The starting design is an antibody Fv modelled against a DUF3168 domain-containing protein from Lactobacillaceae.

Target: MPDQELFDRLYQLAQQLGYRVYDHLPMESEPVDYPFVVISDVTLVPATYKDSLGGHFTIDLHVWASGDNRYLVAQIINGLSRLGRGLFLTPHFRFQGRPGANQQQILVDQSVPDTVLMHGVLTLTYDLC

Starting design: VH: QVQLKESGPGLVAPSQSLSITCTVSGLPSELPLDNWVRQPPGKGLEWLGMIKHTDSPPYNSTLKSRLSISKDNSKSQIFLKMNSLQTIDDARYYCVRIENDYWGFAYWGQGTLVTVSA VL: QAVVTQESALTTSPGETVTLTCRSSTGAVTDFNFPNWVQEKPDHLFTGLIGATDDRMPGVPARFSGSLIGDKAALTITGAQTEDEAIYFCALQLDDEWVFGGGTKLTVL

The two are predicted to dock like this:
């Protein structure tokens, strides 16, 4: 399963880069320290006119930090963006990162009263070789 | 402006423990990835381990049973402890910071010389 | 145990271009080994040059560049200067550990 292998390897690499990583958004019953990264979704985008063999894969990395730390979120996104370039090997597949297709944004989250959180989203894109 | 300075015992008897302190000064980093590296006399560099902002520091697997790395953020200090020293552990010991932006060994301390002798 | 291999010594002249290489016993070097280059000068003065294959660290002269060439990491010095005479180490992240190469002694004559 190319999507599962892509997820597993990216999860491992993000941990190796030193980030606190989860495969789900922690529940209130799971107290965690900020900052942390969530990697939970891999999407296959079907081939269009230029893409090779079955389209490309995208994965979203979510960065969460306490509310006055936009700079910290940007630093983590910048560090994680390195995972979106170069040849990316999994046990049975090869992925070529497409850094020119990467997307990022930083959002303010105020859904909790009197609490401001920073939420960064980094989308990485890969071609299956 | 980040500066790293190692402080260690200099001379250690065989089979004893080594404790080295790295003191960090200058602008604080919110995501410090601080490492210990050593250089035996006349030889190359050997990575020992890294403090992450997570719970479990990775260690050089050949030395893992003898190593412990920890930190005290309130004092801006990083610690290396190594047990059961032998003469093969003679080296200059460095603390080194990896920067997130370029994932590189950017800031080096001056190192502290440790000699294991009776 | 993984071994990282570098040339033991290279000689160049001022103004020349020289390339140092870094090979892993575990396979081809990729961006996900995060190749690093570090310079050692006397006495035990270490300076980080390159991180993550090709990212030049702040204050490092533009003549230093990093790349992947075939299955190796490479450090290229374009227009070598006499002050570039030093020992150059590469480091690769392999299985959640950093492994340093043996170092290349660069002589500039």

Every structure here is computed, and each verdict on binding is a prediction from the modelled interface rather than a measurement. Numbering runs sequentially along each chain, without an antibody numbering scheme. Binder residues are marked heavy or light; unmarked residues belong to the target.

The heavy chain lies over Q15 to R20, where a helix runs into a loop, and reaches the helical stretch from L72 to N78. The light chain sets its CDR-L1 phenylalanines against a hydrophobic patch of L13, L17, L83, L87 and F88, while CDR-L2 aspartates pair with R82 and R85.

The first mutant combines heavy T54->R with light T30->V. Heavy T54 rests on R20, and light T30 grazes L87. The modelled interface is essentially unchanged, so the starting design stays. The arginine leaves R20 and only brushes D33, while the valine remains at the margin of L87. Neither appears to find a substantial partner.

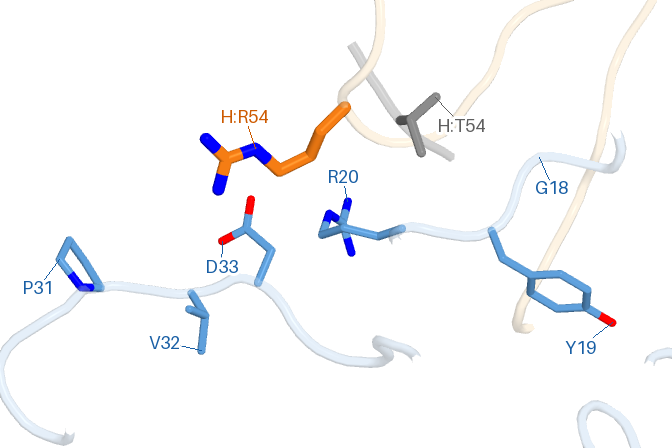
Heavy T54->R near target R20 and D33, with the old side chain in gray, the new one in orange and target residues in blue. Only one of the repeated predictions is pictured each time, with dashes for its possible hydrogen bonds; some don't hold up in repeat predictions, and the text doesn't count them.

Next come light F32->Q and light D55->E. Light F32 sits among L13, L83, L87 and F88, and light D55 forms a salt bridge with R82. This mutant outperforms the start in silico and becomes the best design so far. The glutamine still lies against L13 and F88 but also hydrogen-bonds to the backbone of L89, in a strand. The longer glutamate keeps the salt bridge and adds packing on R82, and light D31 now pairs with R85. A backbone anchor and a closer fit to the arginines probably help, though the edits cannot be credited separately.

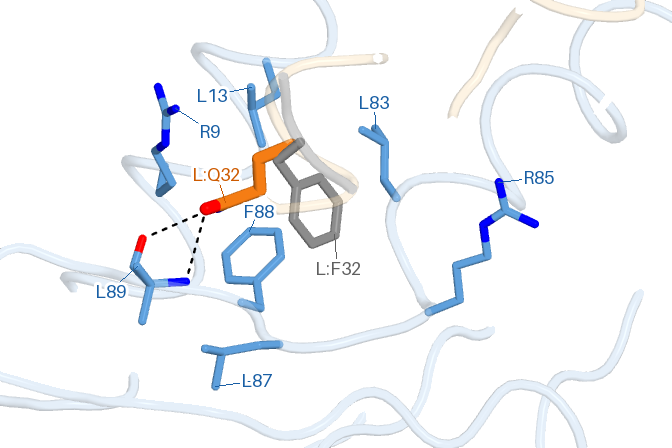
Light F32->Q among target L13, L83, L87, F88 and L89.

Heavy E30->D is then paired with light D31->P. Heavy E30 skims N69 and L72, while light D31 has its salt bridge to R85. In silico the mutant ties with the best design so far, and neither edit is kept. The aspartate stays peripheral and the proline settles on G86. Light E55 picks up a salt bridge to R85, which may make up for the one lost.

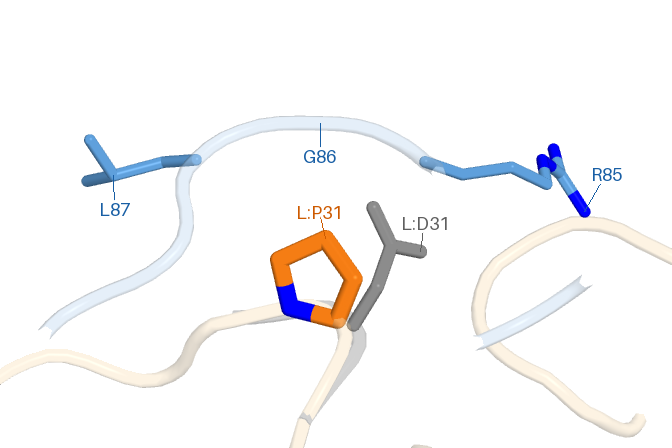
Light D31->P beside target R85, G86 and L87.

Another mutant carries heavy E30->F, heavy L31->I, light T30->M and light Q93->L. Heavy E30 is marginal, heavy L31 lies on L72 and I76, light T30 now rests on L87 and L89, and light Q93 grazes Q16 and L17. The modelled interface holds level, and the edits are dropped. The phenylalanine reaches Y71 and L72, but the isoleucine and methionine repeat the old contacts and the leucine hardly engages. Extra hydrophobic surface here seems to buy little.

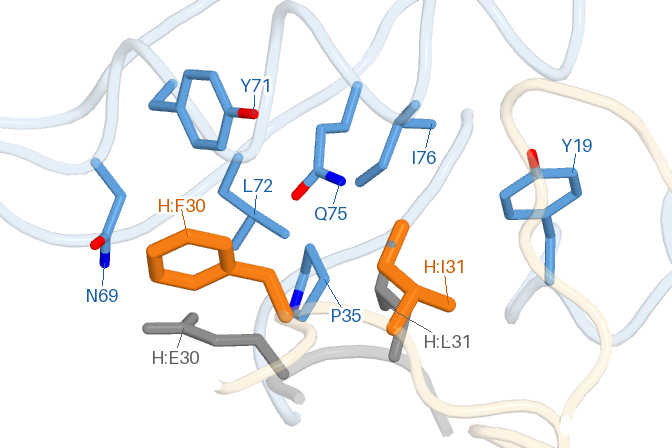
Heavy L31->I and heavy E30->F near target Y71, L72 and I76.

Light D31->S and light F34->G alter the R85 partner and a ring that covers L17 and L83. The modelled interface deteriorates sharply, and both are discarded. The serine hydrogen-bonds to the backbone of R85, while the glycine makes no stable contact. Since proline was tolerated at light 31, losing the ring over the hydrophobic patch is the likelier cause.

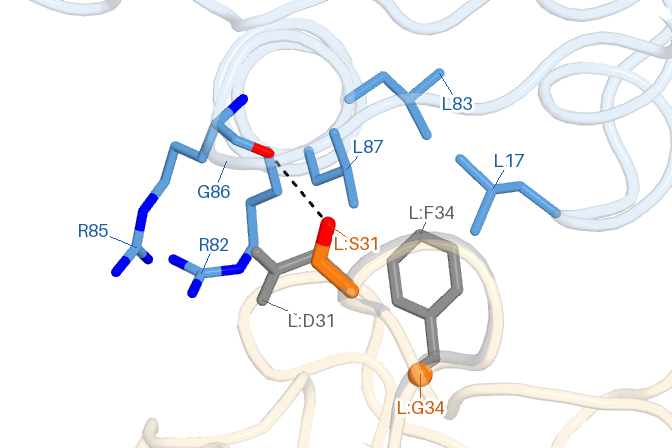
Light D31->S and light F34->G with target L17, L83 and R85.

With light A52->N and light Q93->R, the edits fall on an alanine whose backbone bonds to R85 and a glutamine at the fringe of Q16 and L17. Predicted binding stays about the same, so the best design so far stands. The asparagine adds packing on R82 and a hydrogen bond to the G79 backbone, and the arginine bonds to the Q16 backbone. Meanwhile heavy K52 loses its hold on Q15 and Q16, so gains and losses may cancel.

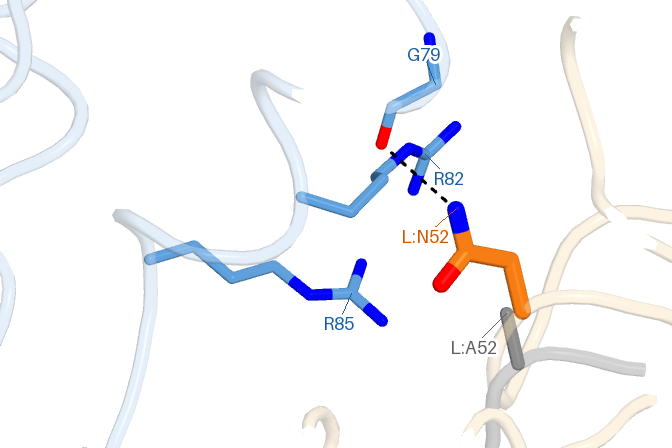
Light A52->N near target G79, R82 and R85.

The following mutant has heavy L33->Q and heavy W103->F. Heavy L33 only brushes L17 and G18, whereas heavy W103 spreads across L17, Y19, G79 and R82 and bonds to the G79 backbone. The modelled interface improves, and both edits are carried forward. The glutamine hydrogen-bonds to the backbone of Q16 and L17, the phenylalanine retains only L17, and heavy N100 gains a bond to the L17 backbone. Helix ends often expose backbone carbonyls, so supplying donors there plausibly outweighs the tryptophan's lost contacts.

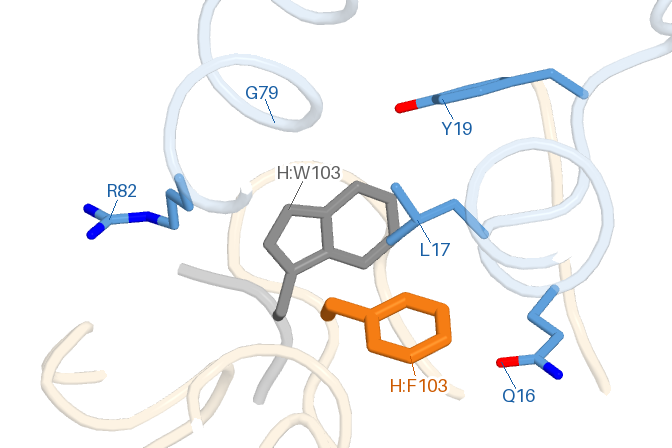
Heavy W103->F with target L17, Y19, G79 and R82.

Light T30->E and light E55->D change a threonine resting on L87 and L89 and a glutamate that both packs and pairs with R82. The mutant underperforms badly in silico and is set aside. The new glutamate scarcely reaches the leucines, the aspartate keeps only the salt bridge, and light Q32 loses its bond to L89. Charge beside the leucines may unsettle CDR-L1, where valine and methionine were tolerated, but the shorter acid could share the blame.

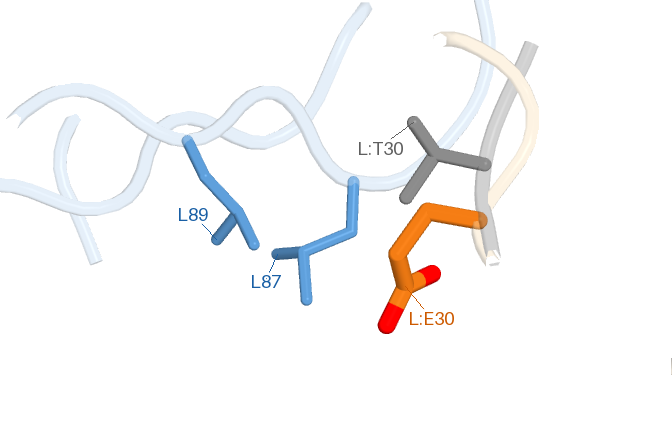
Light T30->E beside target L87 and L89.

Now light Q32->F is combined with light A52->D. The glutamine touches L13 and F88 and bonds to the L89 backbone, while the alanine at this stage only skirts R82 and R85. A steep decline in the modelled interface leaves the best design so far in place. The ring regains L83 but cannot make the L89 bond, and the aspartate forms salt bridges with both arginines. These contacts look attractive and do not readily explain the loss; the missing anchor or crowding among CDR-L2 acids may contribute.

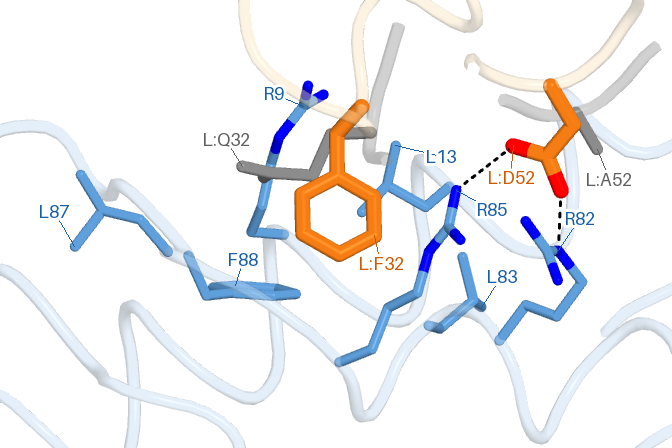
Light Q32->F and light A52->D with target L13, R82, L83, R85 and F88.

Heavy K52->S, heavy F103->T, light Q32->V and light T53->E arrive together. Heavy K52 bonds to the Q15 backbone, heavy F103 covers L17, light Q32 holds L89, and light T53 grazes R85. In silico this mutant underperforms by a wide margin, and nothing is retained. The serine bonds to the G18 backbone instead, the threonine still meets L17, the valine lies on L13, L83 and F88, and the glutamate pairs with R85. The lost L89 bond and the smaller cover for L17 are both plausible costs.

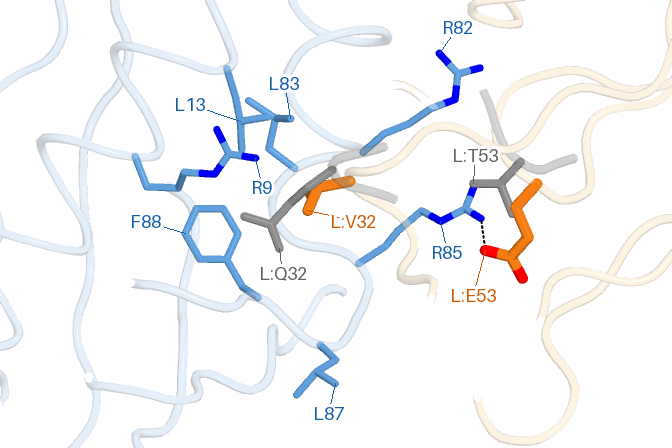
Light Q32->V and light T53->E with target L13, L83, R85 and F88.

A further mutant brings heavy H53->T, heavy D101->Y, light Q32->I and light Q93->Y. Heavy H53 skims G18 and R20, heavy D101 hydrogen-bonds to Q75, light Q32 bonds to L89, and light Q93 rests on Q16. The modelled interface deteriorates heavily, so these edits are also left behind. The threonine stays marginal, the heavy tyrosine moves to N78, the isoleucine keeps L13 and F88, and the light tyrosine stays on Q16. Packing apparently fails to replace the hydrogen bonds to Q75 and L89.

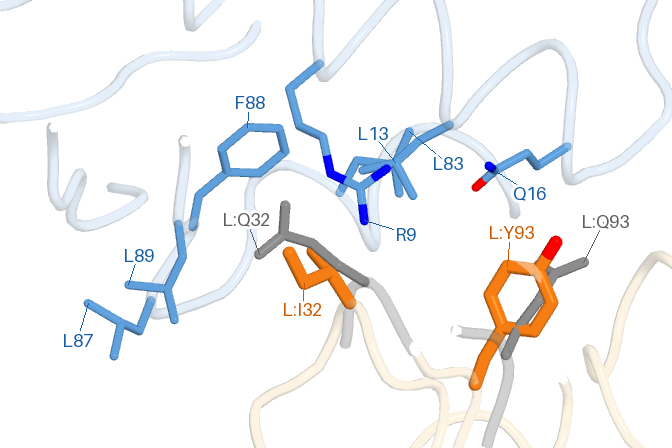
Light Q32->I and light Q93->Y with target L13, Q16, F88 and L89.

The next edits are heavy E30->P, heavy K52->R, heavy P57->K and heavy N100->L. Heavy E30 lies on L72, heavy K52 bonds to the Q15 backbone, heavy P57 has no lasting contact, and heavy N100 bonds to Y19 and the L17 backbone. The result outperforms the best design so far in silico and takes its place. The arginine packs against Q16 and bonds to its backbone, and the leucine lies against Y19 and Q75. The proline is marginal and the lysine stays off the target. Leucine and arginine are the likeliest contributors, though no edit is isolated. The gain comes despite the asparagine's lost hydrogen bonds, so not every such bond seems essential.

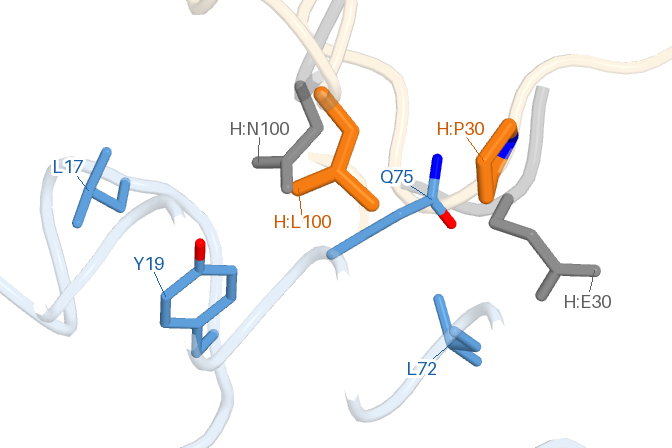
Heavy N100->L and heavy E30->P with target L17, Y19, L72 and Q75.

Heavy R52->Y, heavy T54->V, light T30->R and light D96->E follow. Heavy R52 holds Q16, heavy T54 skims G18 to R20, light T30 rests on L87 and L89, and light D96 brushes Q16. This mutant underperforms in silico and is not kept. The tyrosine preserves the Q16 bond and adds G18, the valine meets R20, and the glutamate meets Q16, but the arginine keeps only L87. Charge at light 30 is again a suspect, although the contacts give no clear explanation.

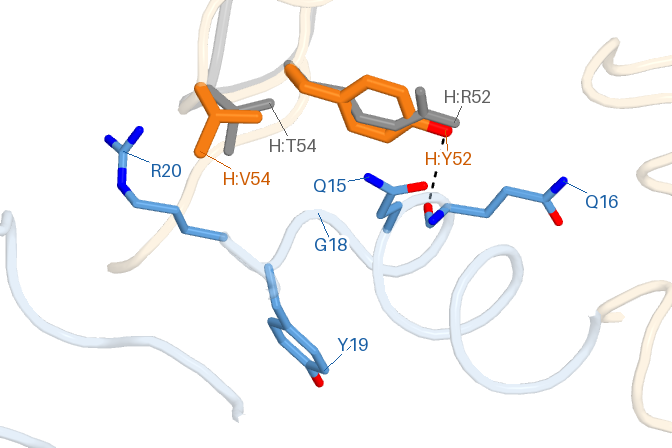
Heavy R52->Y and heavy T54->V along target Q15 to R20.

Light A28->D and light D96->S change residues that just reach L89 and Q16, respectively. The modelled interface neither improves nor deteriorates appreciably, and the best design so far remains. The aspartate forms a salt bridge with R94 and the serine hydrogen-bonds to Q16, but heavy R52 loses its bond to the Q16 backbone. The additions at the rim may simply offset that loss.

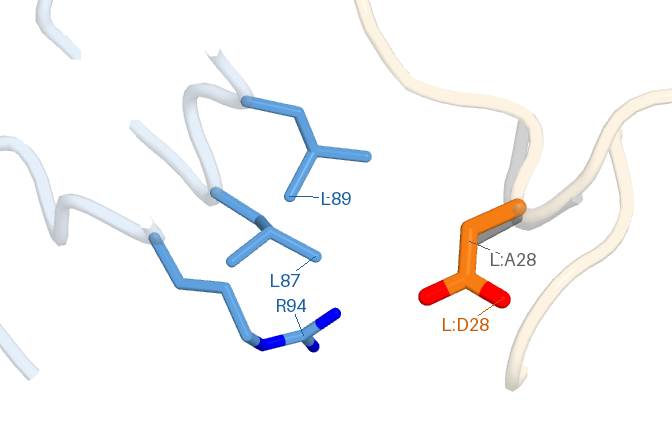
Light A28->D near target L87, L89 and R94.

The best design overall carries light F32->Q and D55->E with heavy E30->P, L33->Q, K52->R, P57->K, N100->L and W103->F. It far outperforms the start in silico, and its interface is predicted with confidence.

Final design: VH: QVQLKESGPGLVAPSQSLSITCTVSGLPSPLPQDNWVRQPPGKGLEWLGMIRHTDSKPYNSTLKSRLSISKDNSKSQIFLKMNSLQTIDDARYYCVRIELDYFGFAYWGQGTLVTVSA VL: QAVVTQESALTTSPGETVTLTCRSSTGAVTDQNFPNWVQEKPDHLFTGLIGATDERMPGVPARFSGSLIGDKAALTITGAQTEDEAIYFCALQLDDEWVFGGGTKLTVL

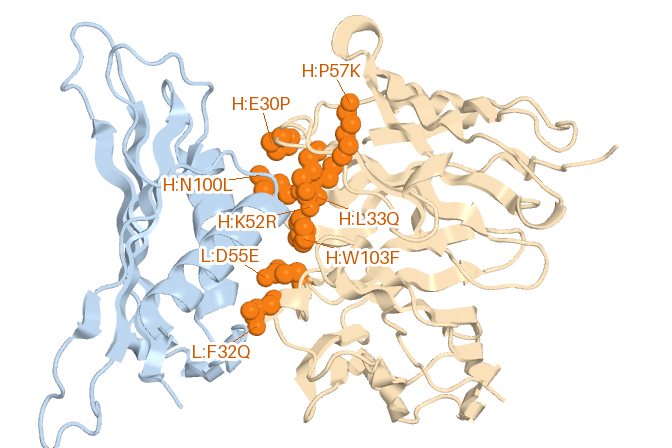
The final complex, with the target in pale blue, the binder in pale orange and side chains that differ from the start as orange spheres.

For this target, the predictions favor hydrophobic cover combined with hydrogen bonds to exposed backbone. Light F34 and heavy F103 provide rings over the patch around L17, while leucines at heavy 31 and 100 pack around Y19, Q75 and I76. Glutamine at heavy 33 and arginine at heavy 52 address the backbone at Q16 and L17, glutamine at light 32 anchors L89, and heavy D101 bonds to Q75. Light D54 and E55 meet R85 and R82, with light D31 a more replaceable partner for R85.

The predictions disfavor stripping the ring from light 34, charging light 30, making light 32 hydrophobic and crowding further acids into CDR-L2, although each was tested only alongside other edits. Added contacts at the rim bring no clear predicted gain.